Interviewer: The target is the toxin of a phage/plasmid maintenance toxin/antidote system from Enterobacterales.

Target sequence: MIFLTANDIAEFNAEIIPNGRPDNSKIEAVASRVLNAHHYDNVDDVYQLAAIYLIAISRGHIFLDGNKRTAFQSMALFLGINGVDLCASNQLEELTVEAAQGKIGVEQITEQLRELTE

Starting minibinder sequence: SRPLRPVSIRITDELGVDIYVGGENPVPLRVEPDIVKKFLAKVVKADDRKILLLAWRFLSKYRARLGLSPDELHRLFEQFVEILEKYRDENQ

Backbone model:
Amino acid sequence: MIFLTANDIAEFNAEIIPNGRPDNSKIEAVASRVLNAHHYDNVDDVYQLAAIYLIAISRGHIFLDGNKRTAFQSMALFLGINGVDLCASNQLEELTVEAAQGKIGVEQITEQLRELTE
Amino acid sequence: SRPLRPVSIRITDELGVDIYVGGENPVPLRVEPDIVKKFLAKVVKADDRKILLLAWRFLSKYRARLGLSPDELHRLFEQFVEILEKYRDENQ
């Protein structure tokens, strides 16, 4: 399983928003949180790991702007490089907004991602 | 699901990218050298993990325009990774 680095996430934001002003410690914390879920908490579900990226980036105030878009792109790229193709849709846009607002948690996001890719 | 179409991808002599989808005599989607040269500059500096990320991200930009199924995208991805690894090795 291939994971995103803090630098990968920062680059995604910089391509979307030139003045994102990343908080490097928060970006490193996101990358570590996903790795720790996999290595120490035995999370092997690619959809659950993707949901952690979406939540952590969208809610973490890591960048001045583009947190939702960066979170979505990071999640989608993580799924893609690990063999899950996530097609853009209105349902994914709604999912991303709800996740960023704190309306749904990791379990609900995981299940909706699975449904949208099956 | 629909039948898988033949797919292929190449870097042109001018350092653009042609993506072919479909059977007999397909017209390629052509990515211009100005875009591709900036992309290849990143590839030359990339380790194997980063090549996978760069390849997938590049192809994803064109998937809707090409109407790619997941299997077609995956086949292009496998081809593109090999091409980019070779390019990097020849240009380091």

Designer: All structures and binding effects here are computed predictions, so experiments might show something different.

Interviewer: What happens to binding in the binder's K50G variant?

Designer: It is predicted to go down. Lys50, in the binder's second helix, forms salt bridges with the target's Asp8 and Glu11. Glycine removes the positive charge and may also loosen the helix.

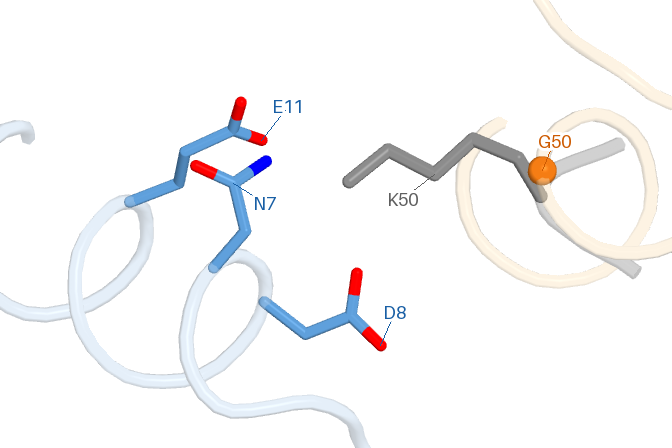
K50G near target Asn7, Asp8 and Glu11, with the old side chain gray, the new residue orange and target residues blue. These views use one predicted model apiece and draw its polar contacts as dashes; a bond that most other predictions lack is treated as absent in the text.

Interviewer: Which direction does binding move with K50A?

Designer: Downward, in the prediction. Alanine suits a helix but cannot pair with those acidic target residues, which suggests that the lysine side chain itself matters. Neither variant is placed reliably on the target, so this is an inference.

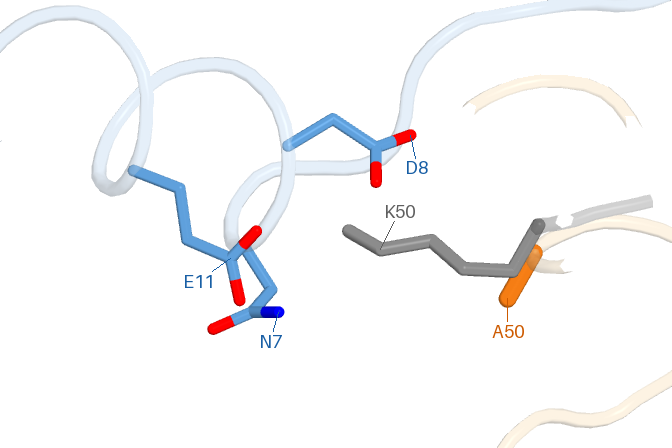
K50A near target Asn7, Asp8 and Glu11.

Interviewer: Is this binder improved by K42A, K50G and R57G together?

Designer: It appears not; predicted binding worsens greatly. Lys42, in the binder's first helix, and Arg57, in its second, both pair with target Glu15. Arg57 also rests against target Phe12 and Leu77 and hydrogen-bonds to Gln73. Losing these side chains along with Lys50 probably removes much of the attraction, though their shares cannot be separated.

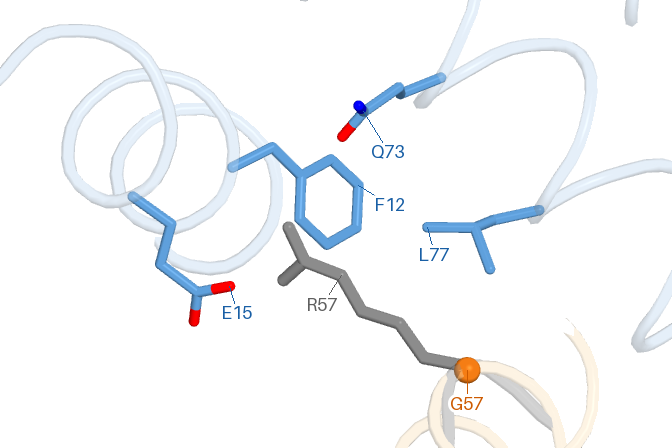
R57G, overlaid on the parent's pose, near target Phe12, Glu15, Gln73 and Leu77.

Interviewer: Real talk, is K42Y bad news for binding?

Designer: Yes, modelled binding suffers. The new arrangement is uncertain, but a neutral tyrosine cannot replace the salt bridge from binder Lys42 to target Glu15.

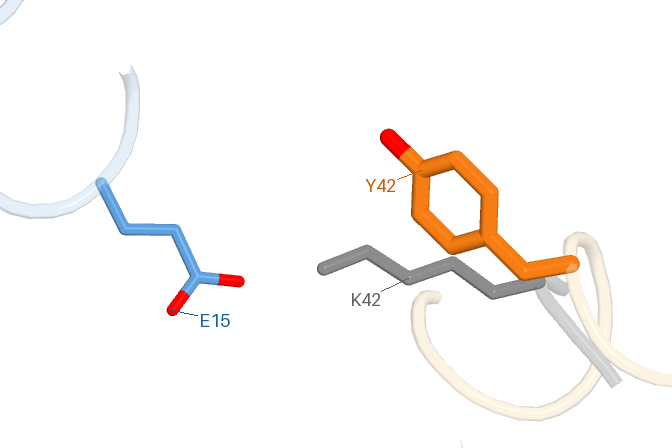
K42Y near target Glu15.

Interviewer: What do L4D, K50A and R57F do to affinity for the target?

Designer: They are predicted to reduce it sharply. Binder Leu4 sits in a loop with no lasting target contact, while the other edits remove charges facing target Asp8, Glu11 and Glu15. K50A is already unfavorable alone, and without a dependable structure the extra cost cannot be assigned.

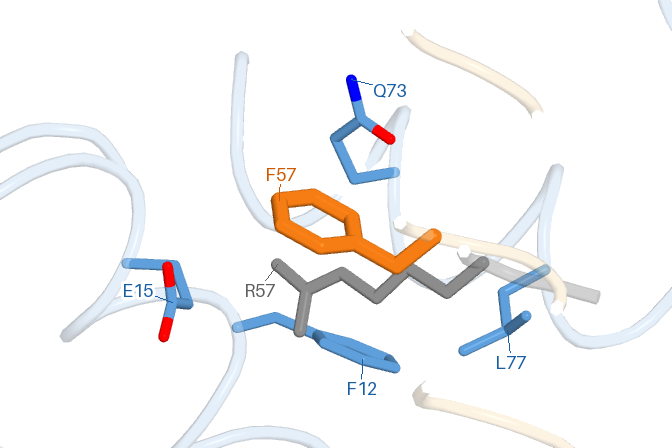
R57F near target Phe12, Glu15, Gln73 and Leu77.

Interviewer: What happens to binding in the K50Y variant?

Designer: It is expected to fall a long way. Like glycine and alanine, tyrosine gives up the salt bridges to target Asp8 and Glu11. Its bulky ring may also fit poorly there, which could explain the larger drop.

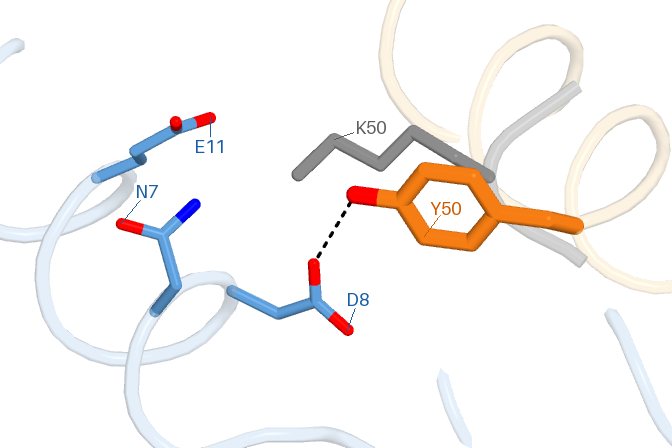
K50Y near target Asn7, Asp8 and Glu11.

Interviewer: Which direction does binding move with L53F?

Designer: Downward, as computed. Leu53, in the binder's second helix, nestles against target Asp8, Phe12, Leu77 and Ile81. Phenylalanine matches the largely hydrophobic character of that patch but may be too big, although no trustworthy structure confirms crowding.

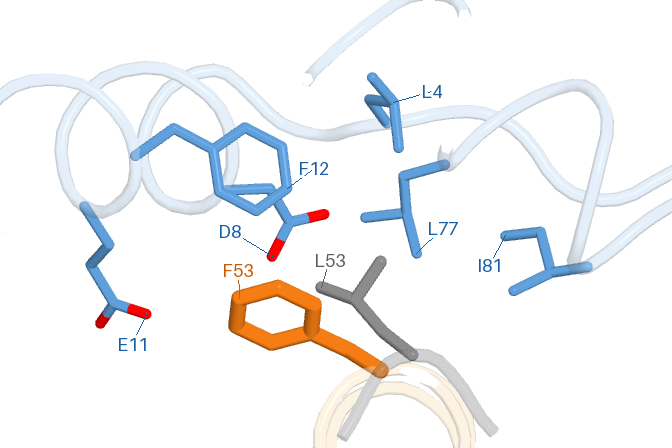
L53F near target Leu4, Asp8, Glu11, Phe12, Leu77 and Ile81.

Interviewer: Is this binder improved by P70R?

Designer: It appears not; predicted binding hardly changes. Pro70, in the binder's third helix, lies against target Asp85, whereas arginine hydrogen-bonds to the backbone of target Thr117. The trade seems about even, and the edit is not kept.

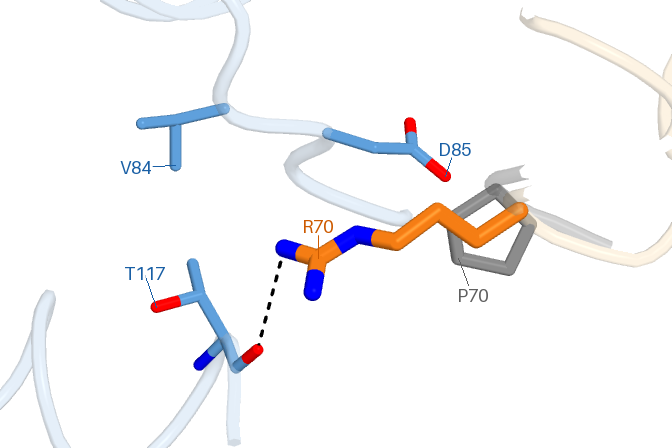
P70R near target Val84, Asp85 and Thr117.

Interviewer: Is R49G bad news for binding?

Designer: Yes, predicted binding suffers badly. Arg49, in the binder's second helix, touches target Ile2, hydrogen-bonds to the backbone of Phe3 and forms a salt bridge with Asp8. Glycine has no side chain to do any of that.

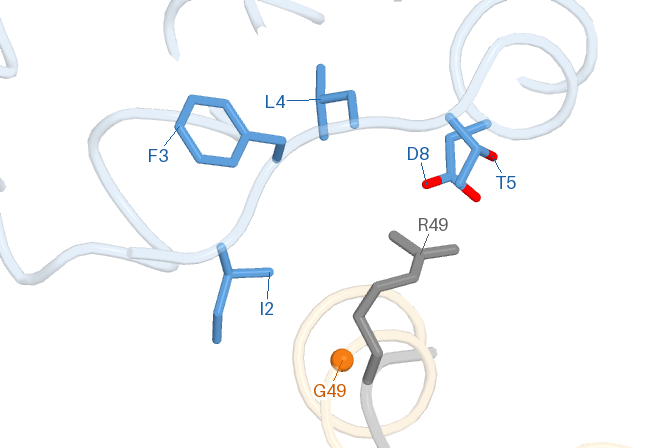
R49G near target Ile2, Phe3, Leu4, Thr5 and Asp8.

Interviewer: What do R49S, L53V and P70R do to affinity?

Designer: They reduce it greatly in the prediction, leaving the binder's placement unclear. Serine lacks the reach and charge of binder Arg49, valine shortens a hydrophobic side chain, and P70R is about neutral alone. This step cannot show which edit is responsible.

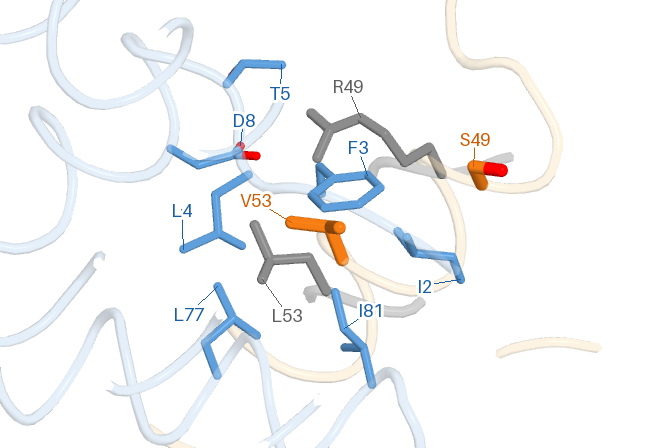
L53V and R49S near target Ile2, Phe3, Leu4, Thr5, Asp8, Leu77 and Ile81.

Interviewer: What happens to binding with R49S alone?

Designer: It is predicted to drop steeply, so this edit could suffice to explain the previous step. Serine can hydrogen-bond, but it is uncharged and probably too short to span target Ile2, Phe3 and Asp8 as arginine does.

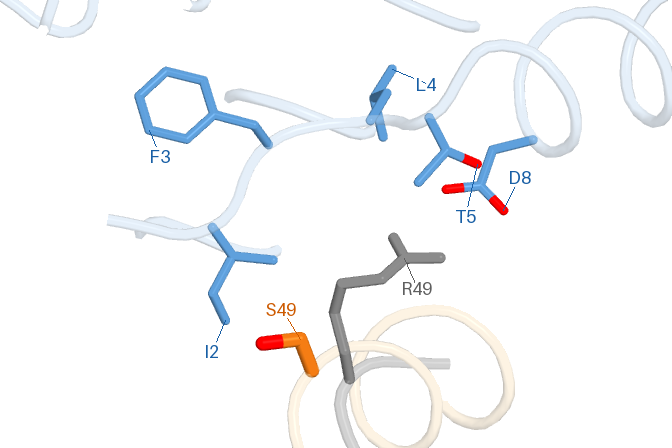
R49S near target Ile2, Phe3, Leu4, Thr5 and Asp8.

Interviewer: Which direction does binding move with R63N?

Designer: Downward, as modelled. Arg63, in the binder's second helix, forms a salt bridge with target Asp85, and the shorter, neutral asparagine presumably cannot make up for it. The starting design remains the parent sequence.

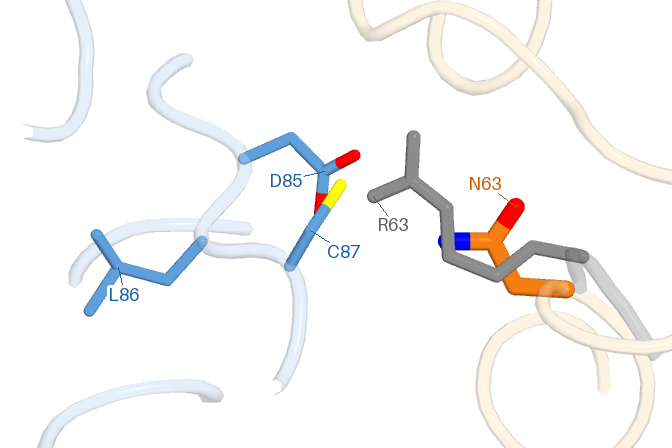
R63N near target Asp85, Leu86 and Cys87.

Interviewer: Is this binder improved by H74R?

Designer: It appears so; predicted binding rises. His74, in the binder's third helix, has no consistent target contact, while arginine settles against target Gly83. Its longer reach probably extends the interface. H74R joins the parent sequence.

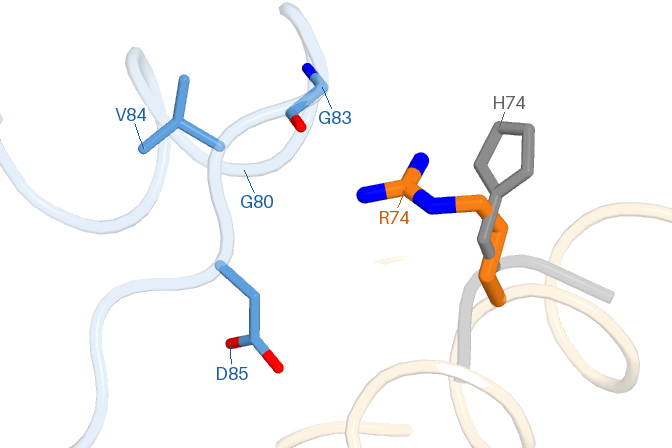
H74R near target Gly80, Gly83, Val84 and Asp85.

Interviewer: Are R49T, K50Y and R57M together bad news for binding?

Designer: Yes, computed binding suffers heavily. The edits strip positive charges facing target Asp8, Glu11 and Glu15, and no clear bound arrangement emerges. That agrees with the single edits at binder positions 49 and 50, but says little about R57M itself.

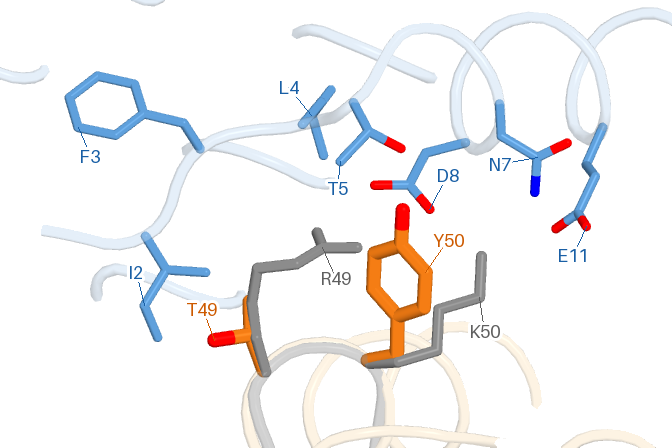
K50Y and R49T, overlaid on the parent's pose, near target Ile2, Phe3, Leu4, Thr5, Asn7, Asp8 and Glu11.

Interviewer: What does L53V by itself do to affinity?

Designer: It raises predicted affinity greatly. Valine touches target Asp8 and Leu77, just as leucine does in the parent sequence, so its own contacts do not explain the gain. Nearby, binder Arg57 gains a salt bridge with target Glu11. Perhaps the smaller side chain lets the helix sit more snugly, which would fit the loss with phenylalanine. In the earlier combination, R49S may mask this benefit. L53V is carried forward.

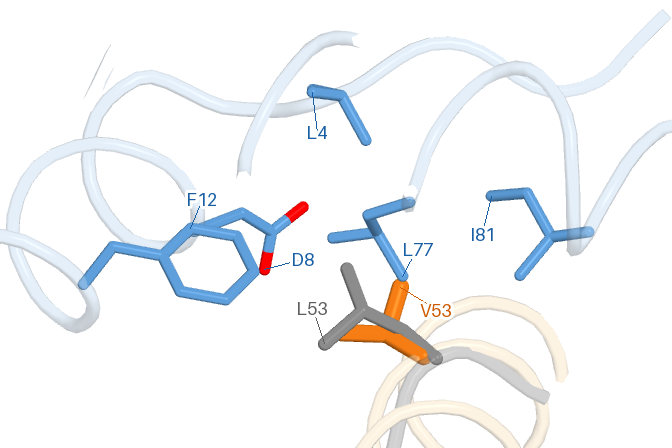
L53V near target Leu4, Asp8, Phe12, Leu77 and Ile81.

Interviewer: What happens to binding in the L52F variant?

Designer: It is expected to stay about level. At this position in the binder's second helix, leucine and phenylalanine both lean on target Ile2, so the ring seems to add little. The parent sequence keeps Leu52.

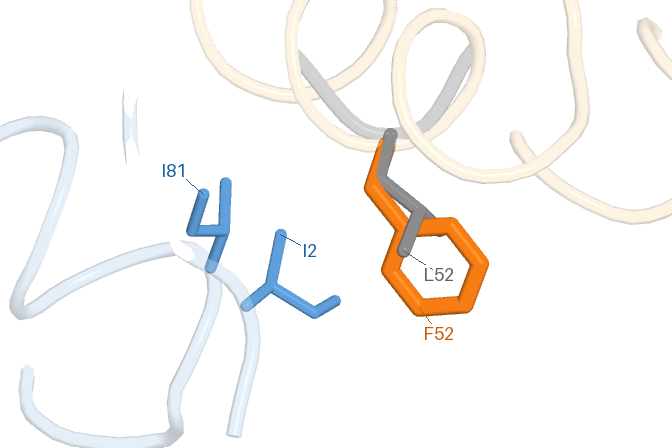
L52F near target Ile2 and Ile81.

Interviewer: Which direction does binding move with R74P?

Designer: Downward, in the prediction. Binder Arg74 now hydrogen-bonds to the backbone of target Gly80 as well as touching Gly83, whereas proline only grazes target Asp85. Binder Arg57 also loses contact with target Leu77. Proline lacks the reach and may distort the helix, and Arg74 stays.

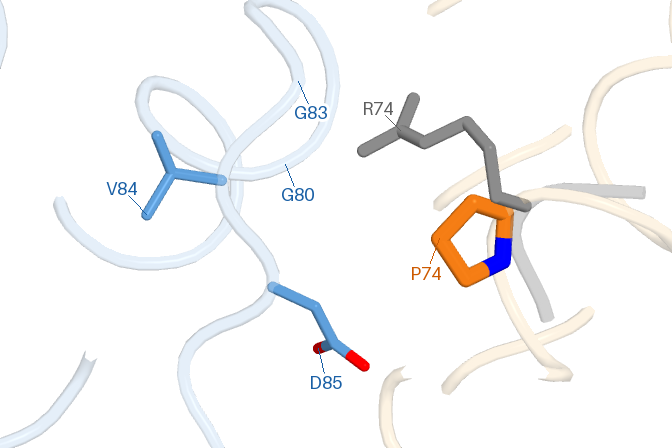
R74P near target Gly80, Gly83, Val84 and Asp85.

Interviewer: Is this binder improved by W56Y, R57F and D71K?

Designer: It appears so; modelled binding rises, and all three are kept. Trp56, in the binder's second helix, covers target Leu77, Gly80, Ile81 and Asp85. Tyrosine lets go of Ile81, retains the rest and adds a hydrogen bond to Asp85. Binder Phe57 gives up arginine's salt bridges to target Glu11 and Glu15, but lies against Phe12, Glu15, Gln73 and Leu77, a partly hydrophobic surface that plausibly suits a ring. Position 71, in the binder's third helix, makes no stable target contact before or after.

Elsewhere, binder Val53 gains contact with target Phe12, and binder Arg74 with target Asp85. Binder Arg63 trades its salt bridge with Asp85 for a hydrogen bond to the backbone of target Leu86. No single edit can take the credit.

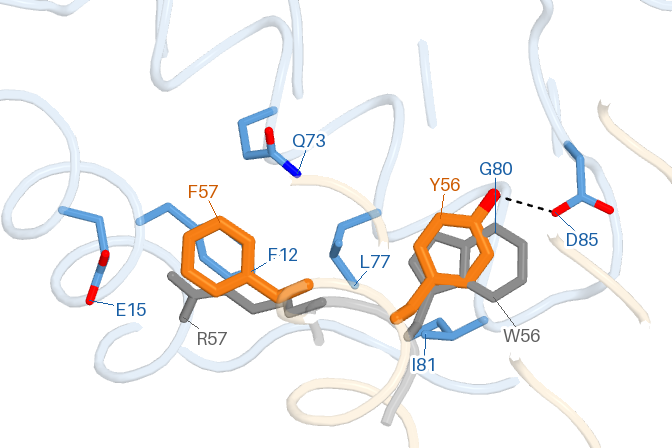
W56Y and R57F near target Phe12, Glu15, Gln73, Leu77, Gly80, Ile81 and Asp85.

Interviewer: Which design ranks best overall?

Designer: The one carrying L53V, W56Y, R57F, D71K and H74R. It is predicted to bind far better than the start, with a confidently modelled interface.

Its sequence is: SRPLRPVSIRITDELGVDIYVGGENPVPLRVEPDIVKKFLAKVVKADDRKILVLAYFFLSKYRARLGLSPKELRRLFEQFVEILEKYRDENQ

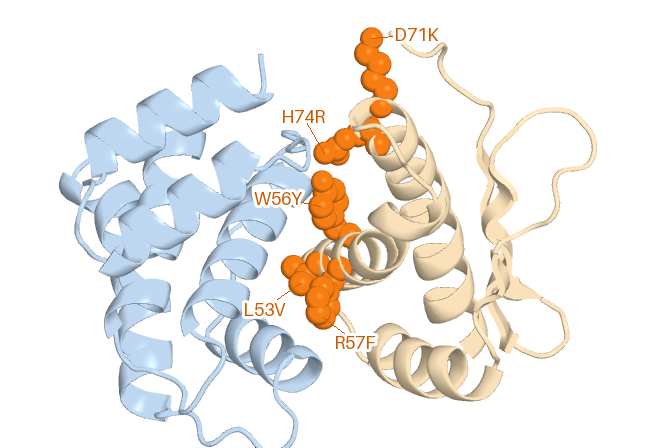
The whole final complex, with the target pale blue, the binder pale orange and side chains that differ from the start as orange spheres.

Interviewer: What does this target want from a binder?

Designer: The predictions favor long, positive side chains at binder positions 49 and 50: arginine for target Ile2, Phe3 and Asp8, and lysine for Asn7, Asp8 and Glu11. Further along that helix, they favor a compact valine at 53 against target Asp8 and Phe12, while 52 accepts leucine or phenylalanine. Binder Tyr56 and Phe57 cover the surface around target Leu77, though they are supported only as a group with D71K. Arginines at binder positions 63 and 74 suit the target stretch from Gly80 to Leu86.

The predictions disfavor neutral replacements at binder positions 49 and 50, a bulky ring at 53, asparagine at 63 and proline at 74. They also disfavor tyrosine at 42 in the starting design, although in the best design it is binder Lys61 that forms the salt bridge with target Glu15.